Biochemist: The target is a HEPN domain-containing protein from Streptomyces.

Target sequence: MAALRYVLDITQDDVNAALACVSQHARAEKAGSHAANLAFSLYTVAHSLGERIRTRLQLTAAGHHDHDTVVQLRNEWNDLMCCVEPWQGQELFDEQRFRTVEHTNEAGAAFRSYALSQARKFAAGTVAPPL

Starting binder: SREFREALFRFMQKEGPKSGLAAFLVELIFNVFNNSDDSDEQDRLMIRLLYNIVKGTKKEKDFKKFVKENYPFGDDDEDLEEELES

Predicted structure:
């Protein structure tokens, strides 16, 4: 599979792969632990994004490629990529699919960079997630 | 409602987690839902997701109090109300 690069190349299979990645790793957390609670909340966010993306993909398949549809699809996909980032380098993390397709602005890019950094630290066990 | 979401955001900025996956998740939840459909269903989802983040921590009671004081529970919210009373 060629590396995913452009918003209109996103497929339902790409979305399903991202959701499977998050779901598998959420289920691997110890039931009842705080880590499991966080992972299931992350999965619920990812699933909500996946549902929104499915709707956008249906619109583009029907020929609706207007600016708003394309922009929302980019934003929703790139947010979904934030959800998979904690699992980078692990099982089901697909480096060819799990790529952002554009940055929306400097603030959005900065937020995603910060969020990914925090997620990586948690996945590596270097930052405990307490309140 | 947007008023509730703004109050919820301010509460989580002040009283919520400051680092780690929990802080990332709070920021992600607001990023994903902040400008979306302002339906009551979205508000309920945000409450449940944020509750999972604070559940079992010392901030759980403060979160429950905030929601009870600021969220206008209706007939459709019985399950959520019961969950927060537990």
């Amino acid at each position: 599979m060629a590396a995913l690069r452009y918003v209109l190349d996103i497929t339902q299979d790409d979305v399903n792969a991202a959701l499977a990645c998050v779901s598998q790793h959420a289920r691997a957390e110890k039931a009842g632990s705080h880590a499991a609670n966080l992972a299931f909340s992350l999965y619920t966010v990812a699933h909500s994004l996946g549902e929104r993306i499915r709707t956008r993909l249906q619109l583009t398949a029907a020929g609706h490629h207007d600016h708003d549809t394309v922009v929302q699809l980019r934003n929703e996909w790139n947010d979904l990529m934030c959800c998979v980032e904690p699992w980078q380098g692990q099982e089901l993390f697909d480096e060819q699919r799990f790529r952002t397709v554009e940055h929306t602005n400097e603030a959005g890019a900065a937020f995603r960079s910060y969020a990914l950094s925090q997620a990586r630290k948690f996945a590596a066990g270097t930052v405990a997630p307490p309140l | 409602s947007r008023e509730f979401r703004e109050a919820l955001f301010r509460f989580m900025q002040k009283e919520g987690p400051k680092s780690g996956l929990a802080a990332f998740l709070v920021e992600l939840i607001f990023n994903v839902f902040n400008n979306s459909d302002d339906s009551d269903e979205q508000d309920r989802l945000m409450i449940r997701l944020l509750y999972n983040i604070v559940k079992g921590t010392k901030k759980e009671k403060d979160f429950k109090k905030f929601v009870k004081e600021n969220y206008p529970f209706g007939d459709d919210d019985e399950d959520l109300e019961e969950e927060l009373e537990s």

Structural biologist: All structures and mutation effects here are inferred from computational predictions, not measured.

Biochemist: What is the verdict on A22→L + I29→V + V32→L?

Structural biologist: Strongly detrimental, by prediction. All three sit in the binder's second helix. A22 and I29 only graze target L38 and V45, while V32 packs against target V45 and L49 and makes a backbone hydrogen bond to target R52. The candidate has no reliable pose, and no single mutation can be blamed. The starting design remains the parent, our best so far.

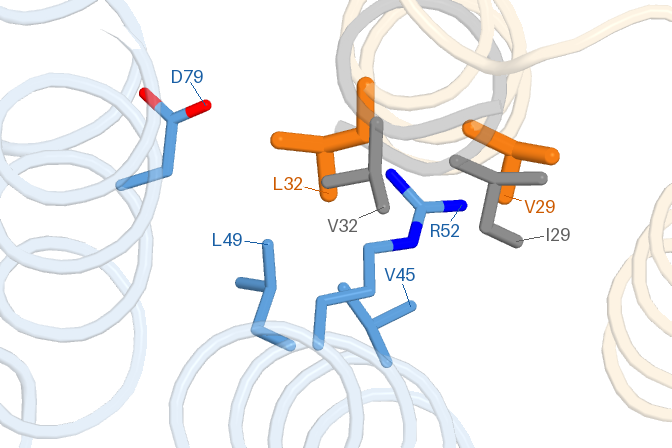
V32→L and I29→V beside target V45, L49, R52 and D79, with old side chains gray, new ones orange and target residues blue. The close-ups each come from a single predicted structure, whose polar contacts are dashed; only those that persist from model to model count as bonds in the text.

Biochemist: Is the effect of I53→V on affinity positive, negative or null?

Structural biologist: Positive, as modelled. In the binder's third helix, valine keeps isoleucine's packing against target L38 but drops the backbone hydrogen bond to target H34. Binder L28 and F33 gain contacts with target F111 and V45, respectively, so the smaller side chain may let the second helix settle closer. This becomes the parent.

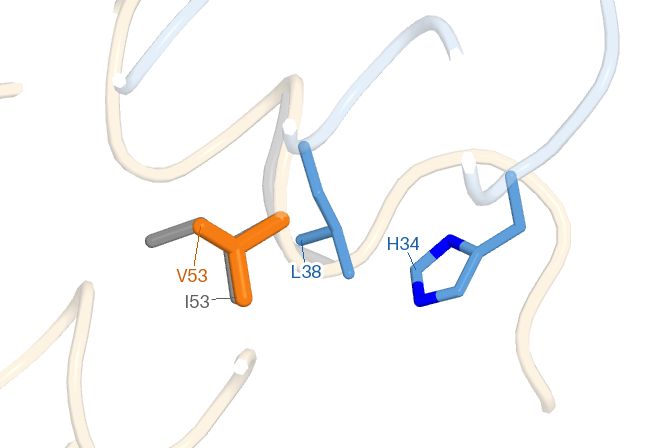
I53→V with target H34 and L38.

Biochemist: Imagine the parent with only L50→A. How does its affinity compare?

Structural biologist: It is predicted to be lower. Neither residue at this third-helix position touches the target consistently, yet binder E27 loses target Y114, and binder L49 loses its backbone hydrogen bond to target S41. Perhaps the leucine supports the binder's own fold. We keep the parent.

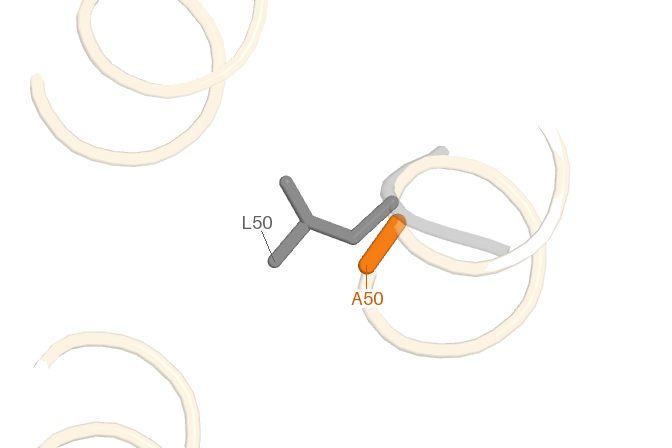
L50→A, with no target residue near enough to be drawn.

Biochemist: Would L28→Y make the binder bind any differently?

Structural biologist: Yes, far more weakly in the prediction. Binder L28 lies against target V45 and F111 from the second helix, and with tyrosine no dependable pose emerges. A rigid ring with a polar tip may not fit that hydrophobic spot. The leucine stays.

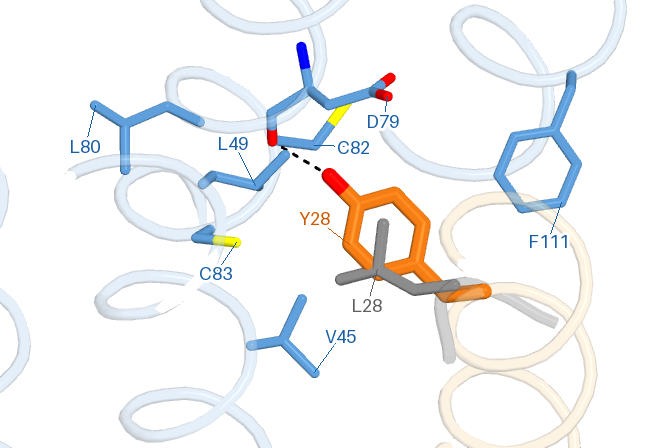
L28→Y among target V45, L49, D79, C82 and F111.

Biochemist: Is the target bound less tightly after S19→K + L21→F + L28→M?

Structural biologist: No, the model has it bound more tightly. In the second helix, binder L21 packs only against target F122, whereas phenylalanine also reaches target L38, L42 and P86. Methionine at 28 keeps target F111 and exchanges V45 for C82. The loop lysine merely brushes target Q118 and A128. Broader hydrophobic packing is a plausible cause, though this candidate cannot apportion credit. All three carry forward.

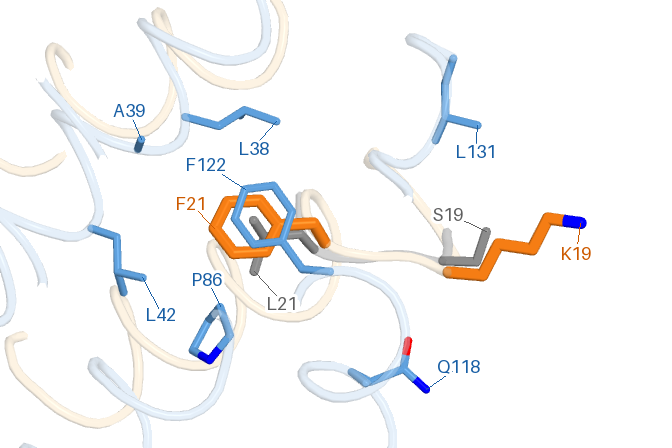
L21→F and S19→K with target L38, L42, P86, Q118 and F122.

Biochemist: Does V53→L reduce the binder's hold on the target?

Structural biologist: Yes, the predicted hold is greatly reduced. In this parent, valine only skims target H34 and L38. Leucine packs against L38, but binder G20 loses its backbone hydrogen bond to target Q118, and binder F24 and L25 lose target L42 and S41. Extra bulk here may nudge the rest of the interface out of place, so valine stays.

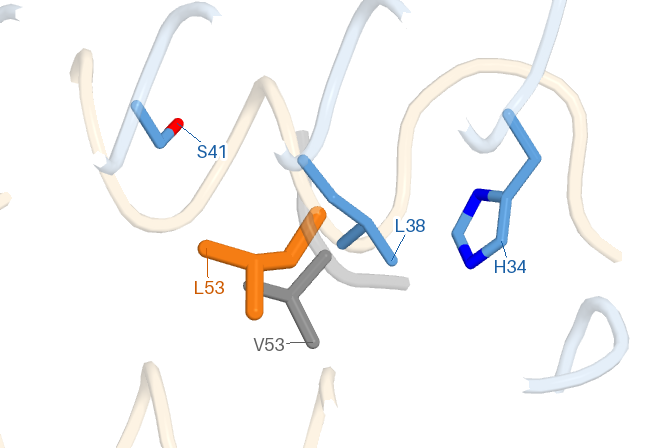
V53→L with target H34, L38 and S41.

Biochemist: And the verdict on V53→A?

Structural biologist: Neutral, by prediction. Like valine, alanine hardly meets target H34 and L38. Binder G20's hydrogen bond and F33's contact with target V45 disappear at no evident cost. The position seems to tolerate a small side chain better than a large one. The parent is unchanged.

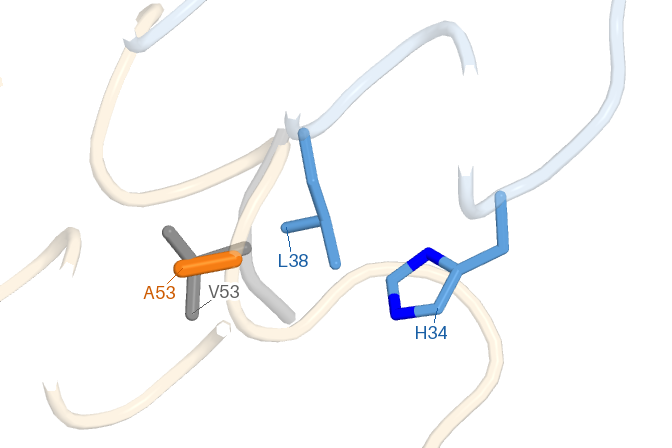
V53→A with target H34 and L38.

Biochemist: Is the effect of K19→N + F24→M + I29→V positive, negative or null?

Structural biologist: Negative for predicted affinity. Binder F24, in the second helix, contacts target L42, A115 and Q118; methionine keeps A115 but shifts toward F111 and Y114. Binder N31 also loses its hydrogen bond to target D79. Positions 19 and 29 stay marginal, which makes the missing ring a suspect, though it is not isolated. None is kept.

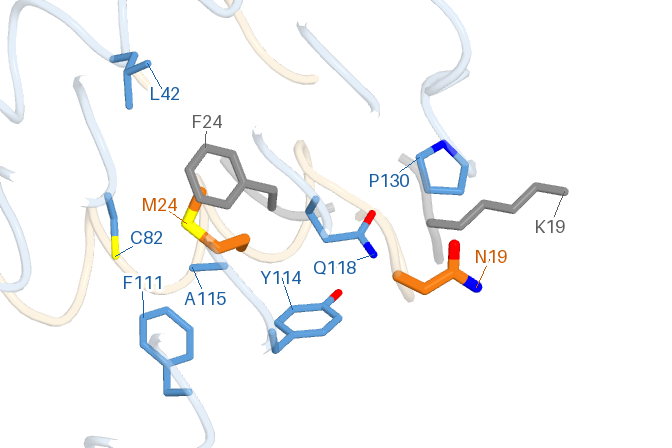
F24→M and K19→N with target L42, F111, Y114, A115, Q118 and P130.

Biochemist: Suppose the parent differs only by F33→Y. How does affinity compare?

Structural biologist: The computed affinity is higher. This second-helix ring still packs against target V45 and S48, and now also hydrogen-bonds to S48. Binder E27 gains target F111 too. Tyrosine probably suits a site where a hydrophobic surface borders a hydroxyl group. This is the new parent.

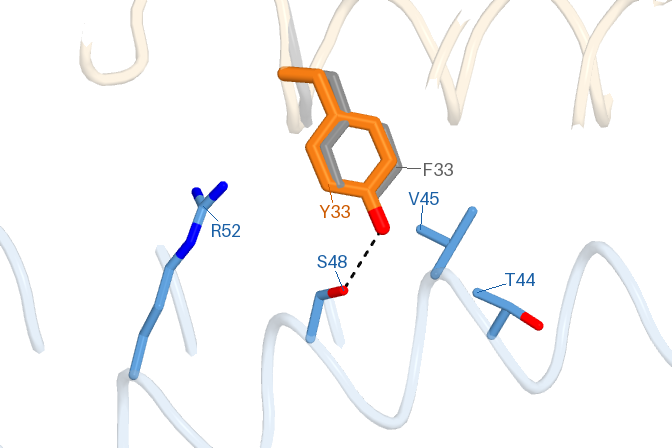
F33→Y with target T44, V45, S48 and R52.

Biochemist: Would F21→L + F24→Y + M28→R change the binding?

Structural biologist: Yes, it is expected to weaken. Leucine at 21 gives up target L42 and F122. Tyrosine at 24 hydrogen-bonds to the backbone of target C82 but leaves the phenylalanine's packing partners. Arginine at 28 loses target F111 and brings a charge near L42 and C82. The new bond apparently cannot offset the disturbed packing, and the parent stands.

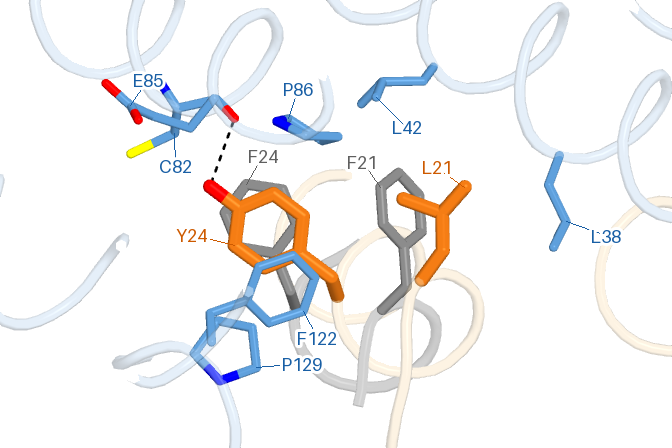
F24→Y and F21→L with target L38, L42, C82, P86 and F122.

Biochemist: Is the target held less tightly with E27→P?

Structural biologist: Yes, much less tightly, as modelled. Binder E27 rests against target F111 and Y114. With proline the pose shifts, and position 27 meets target A119 and F122 instead. Proline lacks the amide hydrogen a helix needs, so it probably distorts the second helix. Glutamate stays.

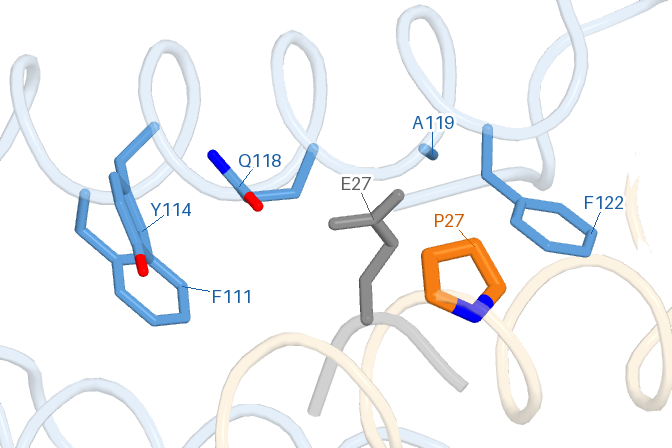
E27→P with target F111, Y114, Q118, A119 and F122.

Biochemist: Does L49→V in the binder loosen its hold?

Structural biologist: Yes, sharply, in the prediction. This third-helix leucine packs against target S41 and T44. Valine keeps T44 but trades packing on S41 for a backbone hydrogen bond, while binder N52 loses its own bond to S41. A shorter side chain, branched near the backbone, may seat the helix less well. We retain leucine.

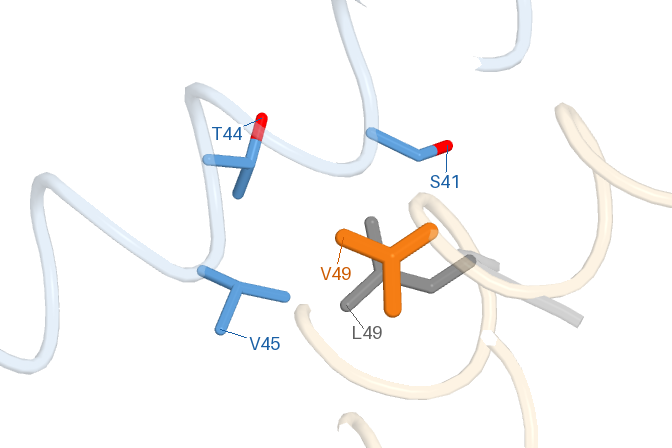
Binder L49→V with target S41, T44 and V45.

Biochemist: Your verdict on S36→E + L45→F + T57→S?

Structural biologist: Predicted to be very detrimental. Two faint contacts become substantial: the loop glutamate forms a salt bridge with target R52, and the third-helix phenylalanine packs against target T44. Loop position 57 still has no steady partner. However, binder F24, E27 and N52 lose their contacts with target L42, F111 and S41, respectively. Gains at the edge may be disturbing the center. All three are dropped.

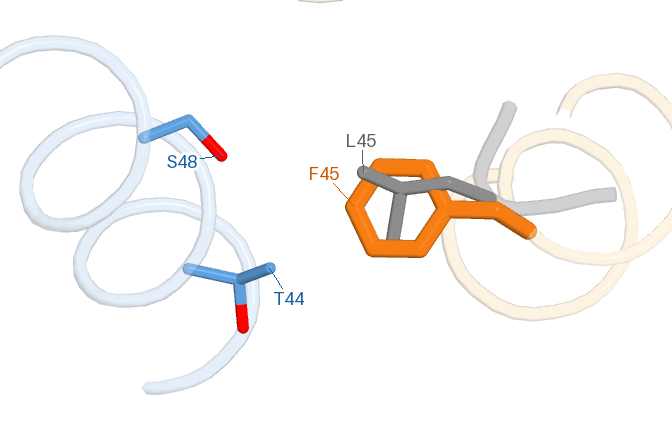
L45→F with target T44 and S48.

Biochemist: Is F24→L + L25→I + N31→V positive, negative or null for affinity?

Structural biologist: Strongly negative, according to the model. In the parent's second helix, F24 contacts target L42, P86, A115 and Q118, L25 covers target L38, S41 and L42, and N31 hydrogen-bonds to target D79. The candidate has no trustworthy pose. It removes a ring and a hydrogen-bonding group and adds two residues less suited to helices, any of which could matter. The parent stays.

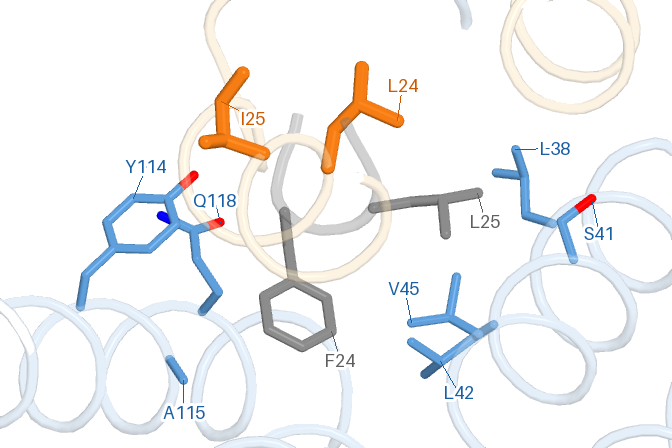
F24→L and L25→I laid onto the parent's pose, with target L38, S41, L42, A115 and Q118.

Biochemist: Picture the parent with F21→L alone. How does its affinity compare?

Structural biologist: Far lower, by prediction. Leucine keeps target L38 and P86 but no longer reaches L42 or F122, and binder F24 loses target L42 as well. This isolates position 21 and suggests that its ring is needed to span the hydrophobic patch. Phenylalanine stays.

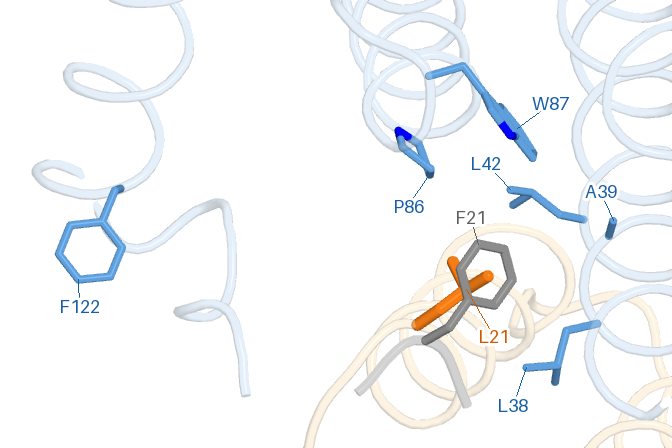
F21→L with target L38, L42, P86 and F122.

Biochemist: Would the binder behave any differently with F21→L + A22→E + L49→P?

Structural biologist: Yes, it is modelled as binding much more weakly. Glutamate at 22 gains a hydrogen bond to target H34 and packs against L38. But leucine at 21 misses target L42 and P86, and proline at 49 trades packing on target S41 for a backbone bond and may strain the third helix. F21→L is costly by itself, so the other two are hard to judge. None carries forward.

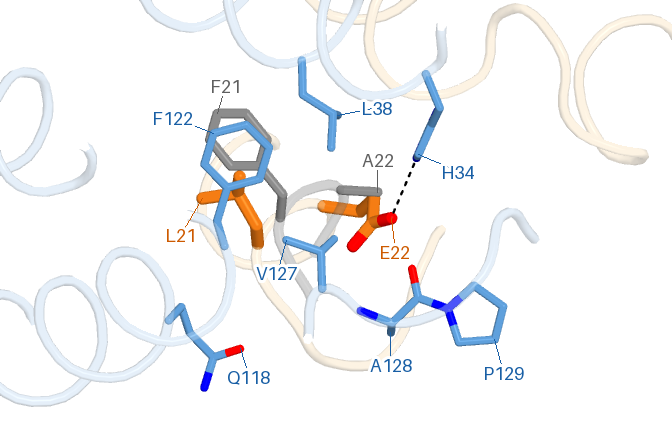
F21→L and A22→E with target H34, L38, Q118 and F122.

Biochemist: Is the target bound less tightly after K19→I?

Structural biologist: Yes, much less tightly in the prediction, with no credible pose. This loop lysine only grazes target Q118, so its contacts do not explain the result. The parent keeps it.

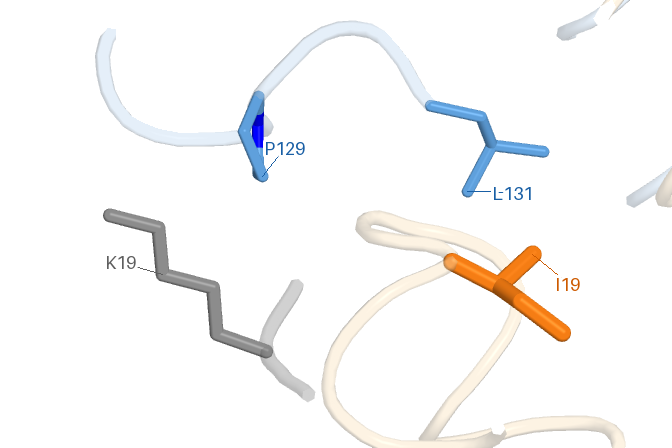
K19→I laid onto the parent's pose, with target P129 and L131.

Biochemist: Does L25→E reduce the hold on the target?

Structural biologist: Yes, the computed hold falls steeply. Glutamate keeps leucine's contacts with target L38, S41 and L42, and even adds a hydrogen bond to the L42 backbone. Burying a charge between two leucines probably costs more than that bond returns. Leucine stays.

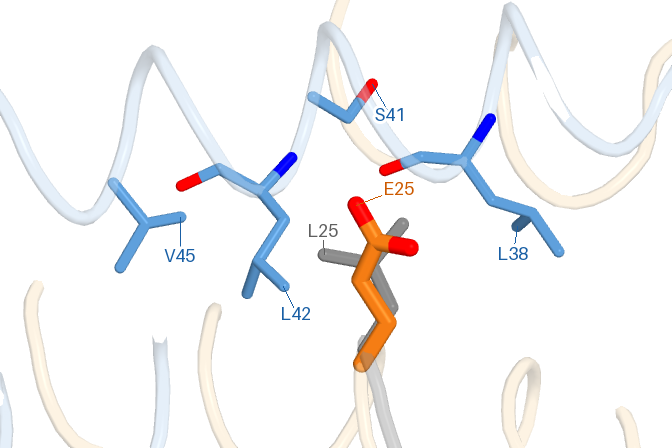
L25→E with target L38, S41, L42 and V45.

Biochemist: What is the verdict on F21→M?

Structural biologist: Strongly detrimental, as predicted. Methionine keeps target L38, L42 and F122 but loses P86. As with leucine, being hydrophobic seems insufficient without the broad, rigid ring. The parent is retained.

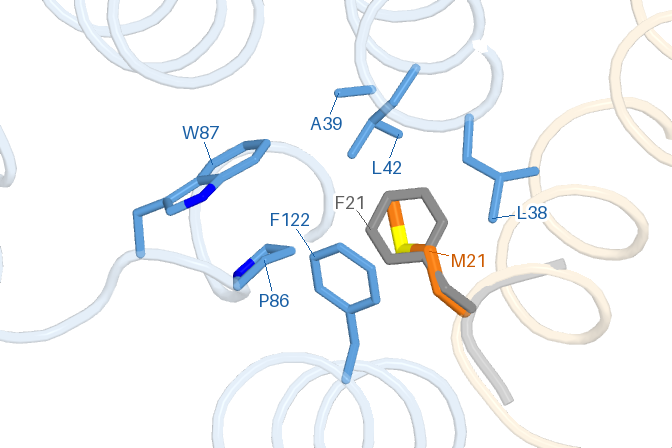
F21→M with target L38, L42, P86 and F122.

Biochemist: Which design is best overall?

Structural biologist: The one carrying S19→K + L21→F + L28→M + F33→Y + I53→V. It is predicted to bind far better than the start, with a confidently modelled interface.

Final binder: SREFREALFRFMQKEGPKKGFAAFLVEMIFNVYNNSDDSDEQDRLMIRLLYNVVKGTKKEKDFKKFVKENYPFGDDDEDLEEELES

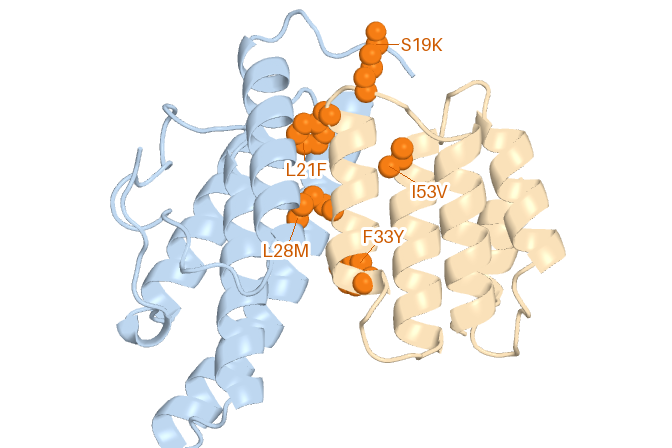
The final complex, with the target pale blue, the binder pale orange and side chains that differ from the start as orange spheres.

Biochemist: So what does this target want from a binder?

Structural biologist: The predictions favor a largely hydrophobic face on the binder's second helix. They want phenylalanine at 21, spanning target L38, L42, P86 and F122, and an uncharged side chain such as leucine at 25. Binder F24, M28 and V32 extend that face, though their individual contributions are not isolated. Tyrosine at 33 adds a hydrogen bond to target S48 without sacrificing packing.

On the third helix they favor leucine at 49, against target S41 and T44, and valine or alanine at 53. The best model also keeps hydrogen bonds from binder G20, N31, V32 and N52 to target Q118, D79, R52 and S41, respectively.

They disfavor proline at 27, a buried charge at 25, tyrosine at 28, leucine at 53, and giving up established packing for a new polar contact. Residues with little target contact are not automatically free to change either: the predictions prefer leucine to alanine at 50, and lysine to isoleucine at 19.